The target is a bacterial saccharopine dehydrogenase.

Target sequence: MRVLVIGAGVTGANVLKQLQKNPAIEIVTADPRQEHHAVKEGIIDKVDIHEVLTPLTLKTVLDRTRPDLVLLAMAAEDMGLGKAPGIEILADALKQEISALSMVPVIEVTRVRR

Starting nanobody, numbered sequentially along the chain: DVQLVESGGGLVQAGGSLRLSCAASGFTVSKAALYWGRQAPGKGREWVSGIVASDGSTYYADSVKGRFTISRDNAKNTLYLQMNNLKPEDTALYYCARRVSTPTRAFYWGQGTQVTVSS

Modelled complex:
Amino acid sequence: MRVLVIGAGVTGANVLKQLQKNPAIEIVTADPRQEHHAVKEGIIDKVDIHEVLTPLTLKTVLDRTRPDLVLLAMAAEDMGLGKAPGIEILADALKQEISALSMVPVIEVTRVRR
Amino acid sequence: DVQLVESGGGLVQAGGSLRLSCAASGFTVSKAALYWGRQAPGKGREWVSGIVASDGSTYYADSVKGRFTISRDNAKNTLYLQMNNLKPEDTALYYCARRVSTPTRAFYWGQGTQVTVSS
Repeated sequence: MRVLVIGAGVTGANVLKQLQKNPAIEIVTADPRQEHHAVKEGIIDKVDIHEVLTPLTLKTVLDRTRPDLVLLAMAAEDMGLGKAPGIEILADALKQEISALSMVPVIEVTRVRR
Repeated sequence: DVQLVESGGGLVQAGGSLRLSCAASGFTVSKAALYWGRQAPGKGREWVSGIVASDGSTYYADSVKGRFTISRDNAKNTLYLQMNNLKPEDTALYYCARRVSTPTRAFYWGQGTQVTVSS
């Protein structure tokens, strides 16, 4: 089973640690940023895909990675949308459109337990 | 180049103990997810244990929980598997593996070390 994890920030790092416990799970990561929390913390060596996942890039990313499952592990601050009021609503709208268009199951990871 | 070299296998009586070693080169063990797998005669490969890179969280197959302990020594760049209370069904070729972060699934594998548990 191959899992595509979108976001290598704090949320993504915690998801990646859980997935790594099961070696039968193949893991592919995507995050368009230059620096990644999960890489800095030594959880993964590098991010595999640096393209931004949007409704427009979705098909290309899925064709390239061929996952069985997509985990959306991007918090609003991880998406590079700034800190203005309403950013969470924009982030949610983008995630909802991606989920609606995807031919592969998409699960949103909206909260990280500390 | 990445290399993984297992050692410490051998013949042991049921109830005995062994410690397997996996000497790593070409990468730092503290920065990788690492695993022990085994293959018994006439059976498929199975995963035995793993250790997550950053915080050292561990995984164990149900069949070995409480008997086996995975650990690493960062100074020696070596992964270990302490095997206690060994049973004949633990007889297998034991190998270590490193997860590789690529778009395609890949592990770097060692050659393996034989463990034989006599009744």

All structures and binding outcomes here are computed predictions, with no measured affinity behind them.

The first step changes the binder's arginine 99 to histidine and serine 101 to arginine, both in CDR3, and is predicted to weaken binding. In the starting design, Arg99 hydrogen-bonds to the backbone of target Asn22 and Ile25 and lies against Ile27, while Ser101 hydrogen-bonds to target Asp48. The variant cannot be placed reliably on the target, and neither mutation can be blamed alone. The starting design remains the baseline.

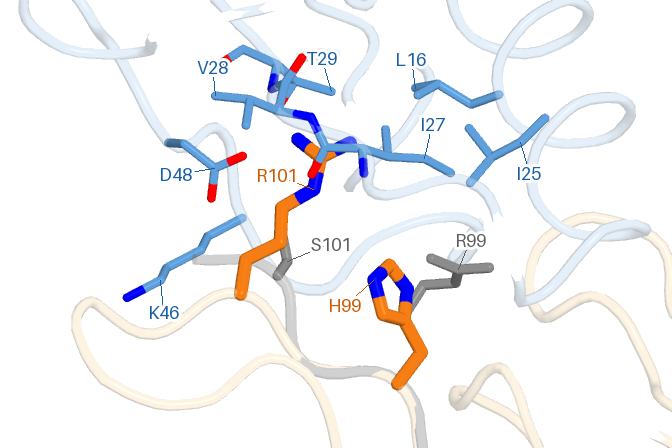
Arginine 99 to histidine and serine 101 to arginine are overlaid on the baseline pose, with old side chains gray, new ones orange, and target residues including Ile25, Ile27 and Asp48 blue. Here and below, any dashes link polar atoms that lie close in one sampled model; the text goes by what most predictions agree on, which may be fewer bonds.

Changing aspartate 55 to glutamate in CDR2, with arginine 99 to phenylalanine and proline 103 to tyrosine in CDR3, is also predicted to weaken binding. Asp55 only grazes target Lys17, and Pro103 rests on target Asp48. Phenylalanine cannot supply the side-chain hydrogen bonds of Arg99, which may contribute, but there is no dependable pose to check this against. The mutations are dropped.

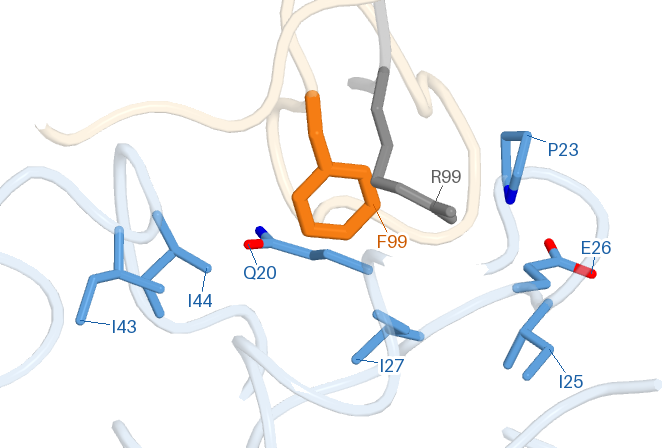
Arginine 99 to phenylalanine is shown with target Gln20, Pro23, Ile25 and Ile27.

Next come tyrosine 35 to glutamine in CDR1 and valine 52 to tryptophan in CDR2; predicted binding weakens, and the baseline stays. Tyr35 hydrogen-bonds to the backbone of target Gln20 and covers Pro23, while Val52 sits against target Gln20 and Lys21. The new contacts are uncertain. Losing the ring against proline or crowding the valine's site could each explain the result.

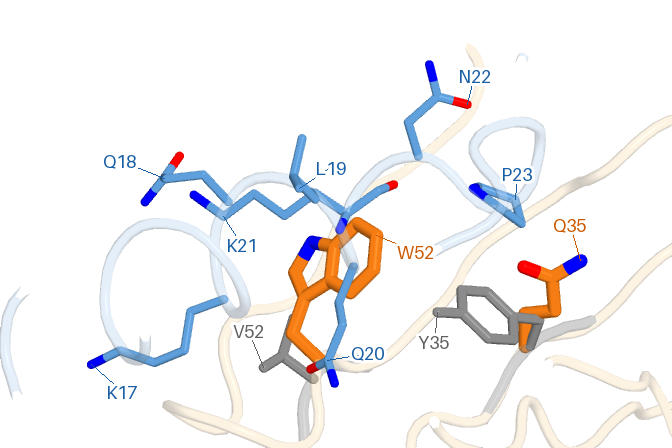
Valine 52 to tryptophan and tyrosine 35 to glutamine are overlaid on the baseline pose near target Gln20, Lys21 and Pro23.

With threonine 104 to proline and arginine 105 to proline in CDR3, predicted binding is about unchanged. Neither original residue touches the target consistently. Pro104 brushes target Arg2 and Pro105 settles against the strand residues Arg2, Glu26, Ile27 and Val28, but binder Ser101 loses its hydrogen bond to target Asp48. The gain and loss may cancel, and the prolines are not kept.

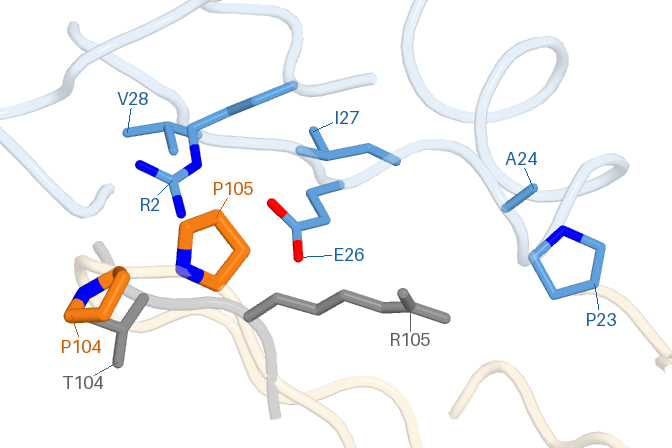
Threonine 104 to proline and arginine 105 to proline appear with target Arg2, Glu26, Ile27 and Val28.

Mutating tyrosine 35 to valine and serine 101 to asparagine is predicted to weaken binding, so the baseline holds. No trustworthy pose emerges. Valine has neither the hydroxyl nor the ring that Tyr35 offers target Gln20 and Pro23, and asparagine may fit less well than serine beside target Asp48.

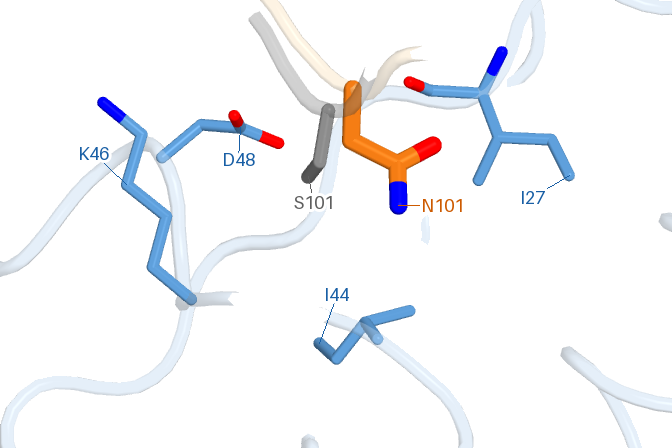
Serine 101 to asparagine is shown with target Ile27, Ile44, Lys46 and Asp48.

The next step, serine 57 to tryptophan in CDR2 and threonine 102 to aspartate in CDR3, is predicted to strengthen binding. Ser57 hardly reaches target Lys21, whereas Trp57 packs against it, and binder Tyr59 gives up its own packing there. A broad indole ring suits the long aliphatic stem of lysine and may account for the gain, though it is not tested alone. Asp102 only skims target Asp48, without the backbone hydrogen bond that Thr102 makes. Both mutations enter the baseline.

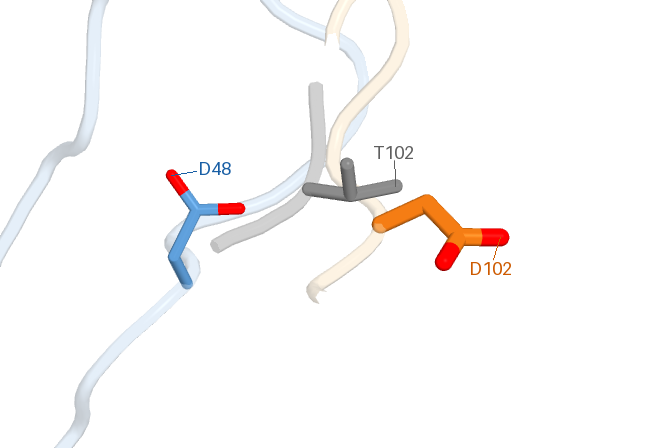
Threonine 102 to aspartate is shown beside target Asp48.

Serine 54 to leucine in CDR2, arginine 99 to alanine and serine 101 to glutamate together are predicted to weaken binding sharply, and are discarded. In the baseline, Ser54 has no stable contact, Arg99 keeps its hydrogen bonds and packs against target Gln20 and Ile27, and Ser101 touches target Lys46 and hydrogen-bonds to its backbone. The variant's position is unresolved. Alanine probably leaves a gap at 99, while glutamate would bring negative charge near target Asp45 and Asp48.

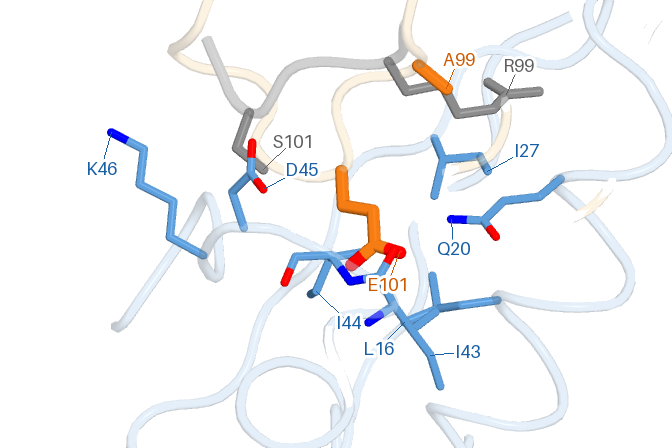
Arginine 99 to alanine and serine 101 to glutamate are overlaid on the baseline pose near target Gln20, Ile27, Asp45 and Lys46.

Three CDR3 mutations, arginine 98 to glutamate, arginine 99 to threonine and phenylalanine 107 to proline, likewise bring a large predicted weakening. Arg98 forms a salt bridge with target Asp45, which glutamate would be expected to repel. Threonine lacks the reach of Arg99, and proline removes the aromatic ring that Phe107 lays on target Pro23. With no reliable model of the complex, these remain inferences. The baseline is unchanged.

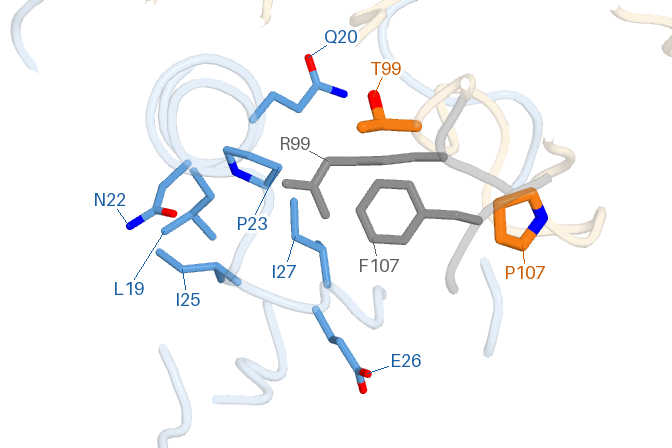
Arginine 99 to threonine and phenylalanine 107 to proline are overlaid on the baseline pose near target Gln20, Pro23 and Ile27.

Changing serine 54 to arginine and proline 103 to leucine is predicted to strengthen binding. Neither old residue holds a steady contact in the baseline, and Arg54 just reaches target Glu41. Leu103 hydrogen-bonds through its backbone to target Arg2 and packs against Val28, Asp48 and Thr65. The backbones of binder Ser101 and Asp102 also gain hydrogen bonds to target Lys46 and Asp48, respectively. Replacing the rigid proline may let the loop settle closer, although the two mutations are not separated. Both are carried forward.

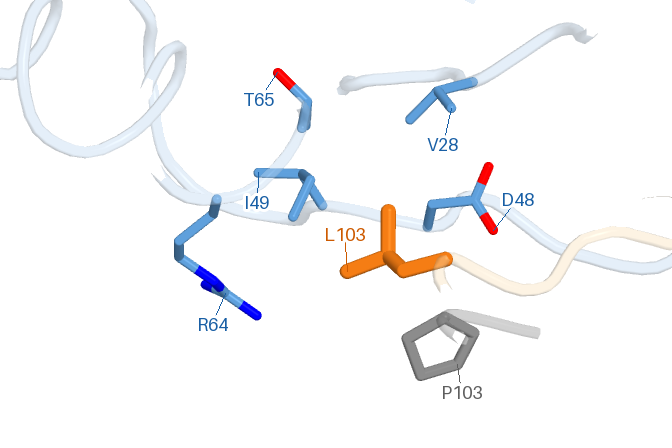
Proline 103 to leucine is shown with target Val28, Asp48 and Thr65.

In CDR1, lysine 31 to threonine and tyrosine 35 to histidine are predicted to weaken binding greatly, and neither is kept. Lys31 has only a glancing contact with target Gly42, whereas Tyr35 still engages target Gln20 and Pro23. The variant has no well-defined pose, but position 35 is the likelier cause, since the shorter histidine may not span both contacts.

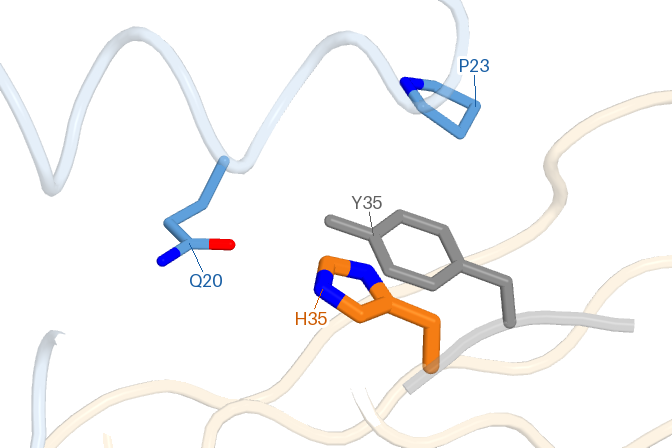
Tyrosine 35 to histidine appears with target Gln20 and Pro23.

Pairing lysine 31 to glycine with tyrosine 59 to phenylalanine in CDR2 strengthens predicted binding and sets a new baseline. Gly31 lightly touches target Glu41, Gly42 and Ile43. Where Tyr59 only grazes target Lys21 and Pro23, Phe59 packs against Pro23, a good match for a nonpolar ring. Binder Ala53 gains packing on target Lys17, and the Ser101 backbone bonds to target Asp45. These gains apparently outweigh the loss of the Arg98 salt bridge and of packing by Leu103 on target Asp48 and Ala106 on target Glu26.

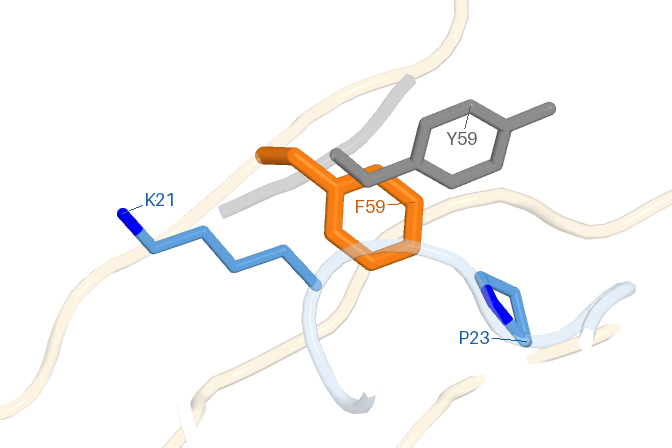
Tyrosine 59 to phenylalanine is shown with target Lys21 and Pro23.

Serine 101 to asparagine with arginine 105 to proline is predicted to weaken binding markedly. Ser101 hydrogen-bonds to the target's loop at Asp45 and Lys46, while Asn101 instead lies against target Ile27 and Ile44 without those bonds. Position 105 has no lasting contact either way. Binder Arg98 regains its salt bridge, but Arg54 loses the one it makes with target Glu41 in the baseline. The small serine may be what lets the two loops meet closely. Both mutations are dropped.

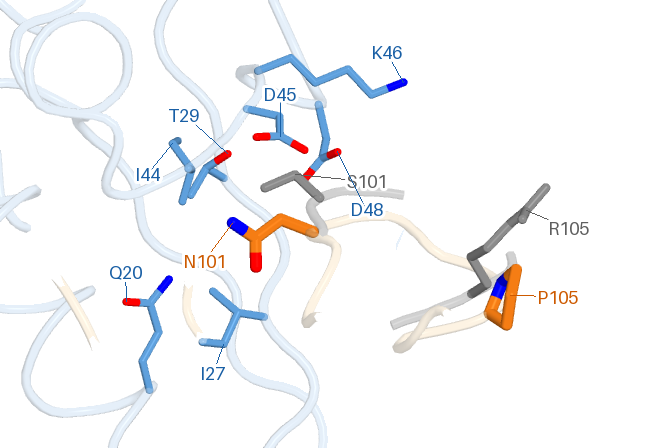
Serine 101 to asparagine and arginine 105 to proline appear with target Ile27, Ile44, Asp45 and Lys46.

A step combining valine 52 to isoleucine and arginine 105 to proline weakens predicted binding, leaving the baseline in place. Val52 contacts Lys17 and Gln20 on the target's helix, and Ile52 shifts to Gln20 and Lys21. Pro105 again finds no steady partner. The Arg98 salt bridge returns, but the Ser101 backbone loses its hydrogen bonds to target Asp45 and Lys46, which may be the greater cost.

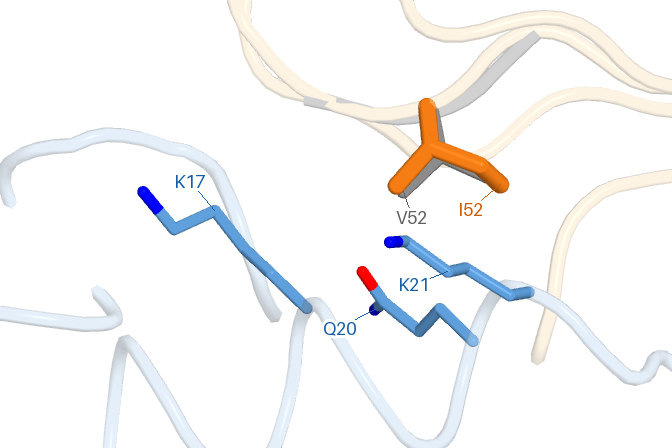
Valine 52 to isoleucine is shown with target Lys17, Gln20 and Lys21.

For aspartate 55 to glutamate and arginine 105 to proline, the prediction is much weaker binding, and the pair is set aside. Neither baseline residue has a stable target contact, and the variant cannot be positioned with confidence. The contacts do not explain this result.

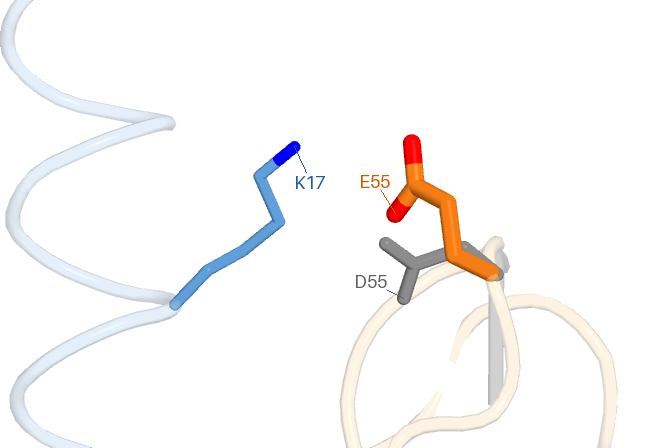
Aspartate 55 to glutamate is overlaid on the baseline pose near target Lys17.

Mutating arginine 54 to aspartate, arginine 99 to histidine and tyrosine 108 to asparagine is predicted to strengthen binding, and all three join the baseline. His99 keeps the packing on target Gln20 and Ile27, and trades the arginine's bonds to the Asn22 and Ile25 backbone for a hydrogen bond to Gln20. Binder Ser101 gains hydrogen bonds to target Thr29 while giving up some contacts with Asp45 and Lys46, and Arg98 now rests on target Asp45. Position 108, at the end of CDR3, has no steady contact before or after.

Asp54 replaces a salt bridge and a hydrogen bond to target Glu41 with a nearby like charge, which looks unfavorable. The rearrangement around 99 and 101 may compensate, but no mutation is isolated. Histidine 99 also appears in the first step, so its effect probably depends on the accompanying residues, or is outweighed there by Arg101.

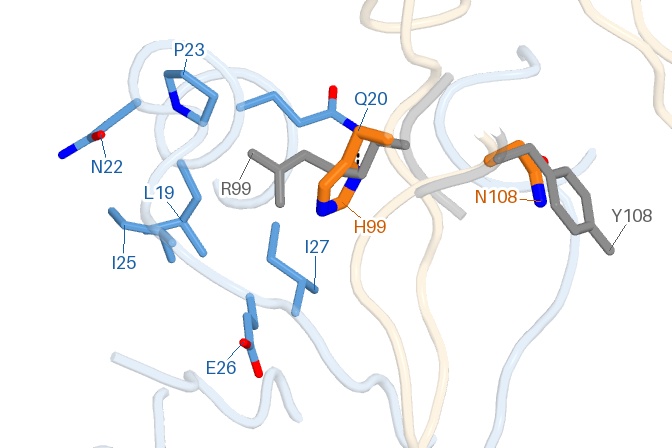
Arginine 99 to histidine and tyrosine 108 to asparagine are shown with target Gln20, Asn22, Ile25 and Ile27.

Tryptophan 57 to serine and aspartate 102 to proline are predicted to weaken binding severely, and are not kept. Trp57 covers target Lys21. In this baseline, Asp102 pairs backbone to backbone with target Ile27 and forms a salt bridge with Lys46, despite lying near Asp48. No reliable pose is found, but serine would give up the tryptophan's packing, and proline has neither a charge nor a backbone NH to donate.

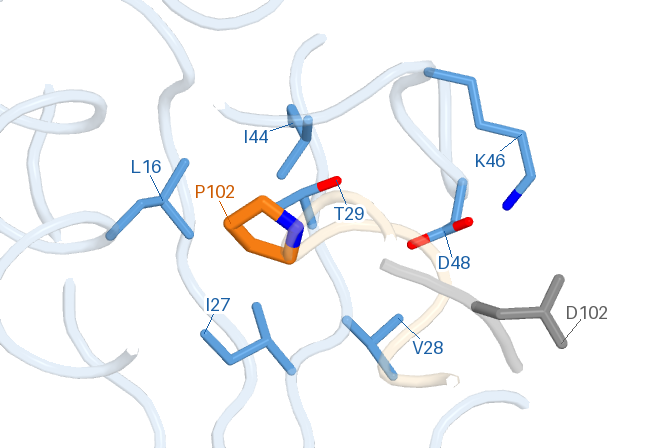
Aspartate 102 to proline is overlaid on the baseline pose near target Ile27, Lys46 and Asp48.

The best design overall is: DVQLVESGGGLVQAGGSLRLSCAASGFTVSGAALYWGRQAPGKGREWVSGIVADDGWTFYADSVKGRFTISRDNAKNTLYLQMNNLKPEDTALYYCARHVSDLTRAFNWGQGTQVTVSS

It differs from the start by Gly31, Asp54, Trp57, Phe59, His99, Asp102, Leu103 and Asn108. It is predicted to bind far more strongly, and its interface is modelled with confidence.

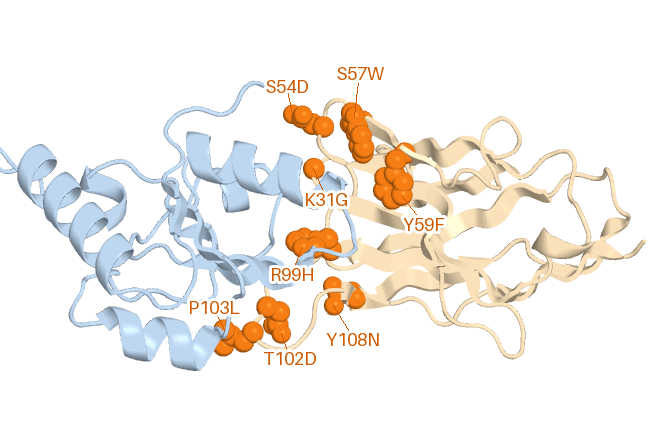
The whole final complex is shown with the target pale blue, the binder pale orange, and side chains that differ from the start as orange spheres.

The predictions favor a binder that surrounds target Pro23 with aromatic rings, here Tyr35, framework Trp47, Phe59 and Phe107. Along the neighboring target helix, they favor small nonpolar side chains, with Ala33 and Val52 against Gln20 and Ala53 against Lys17, plus a large ring at 57 over Lys21.

In CDR3, they favor a residue at 99 that can both pack between target Gln20 and Ile27 and form hydrogen bonds, as histidine and arginine do. Position 101 suits a small hydrogen-bonding serine. The best design also has Asp102 pairing with the target's strand and Lys46, and a hydrophobic Leu103 reaching target Thr65 while its backbone bonds to Arg2. Salt bridges from positions 54 and 98 seem less decisive, since each is lost in a step that strengthens predicted binding.

The predictions argue against replacing Tyr35 or Ser101, enlarging Val52, or putting a short or purely nonpolar side chain at 99. No variant that introduces proline into CDR3 improves on its baseline. Because every step changes several residues, these preferences are inferred from combinations of mutations.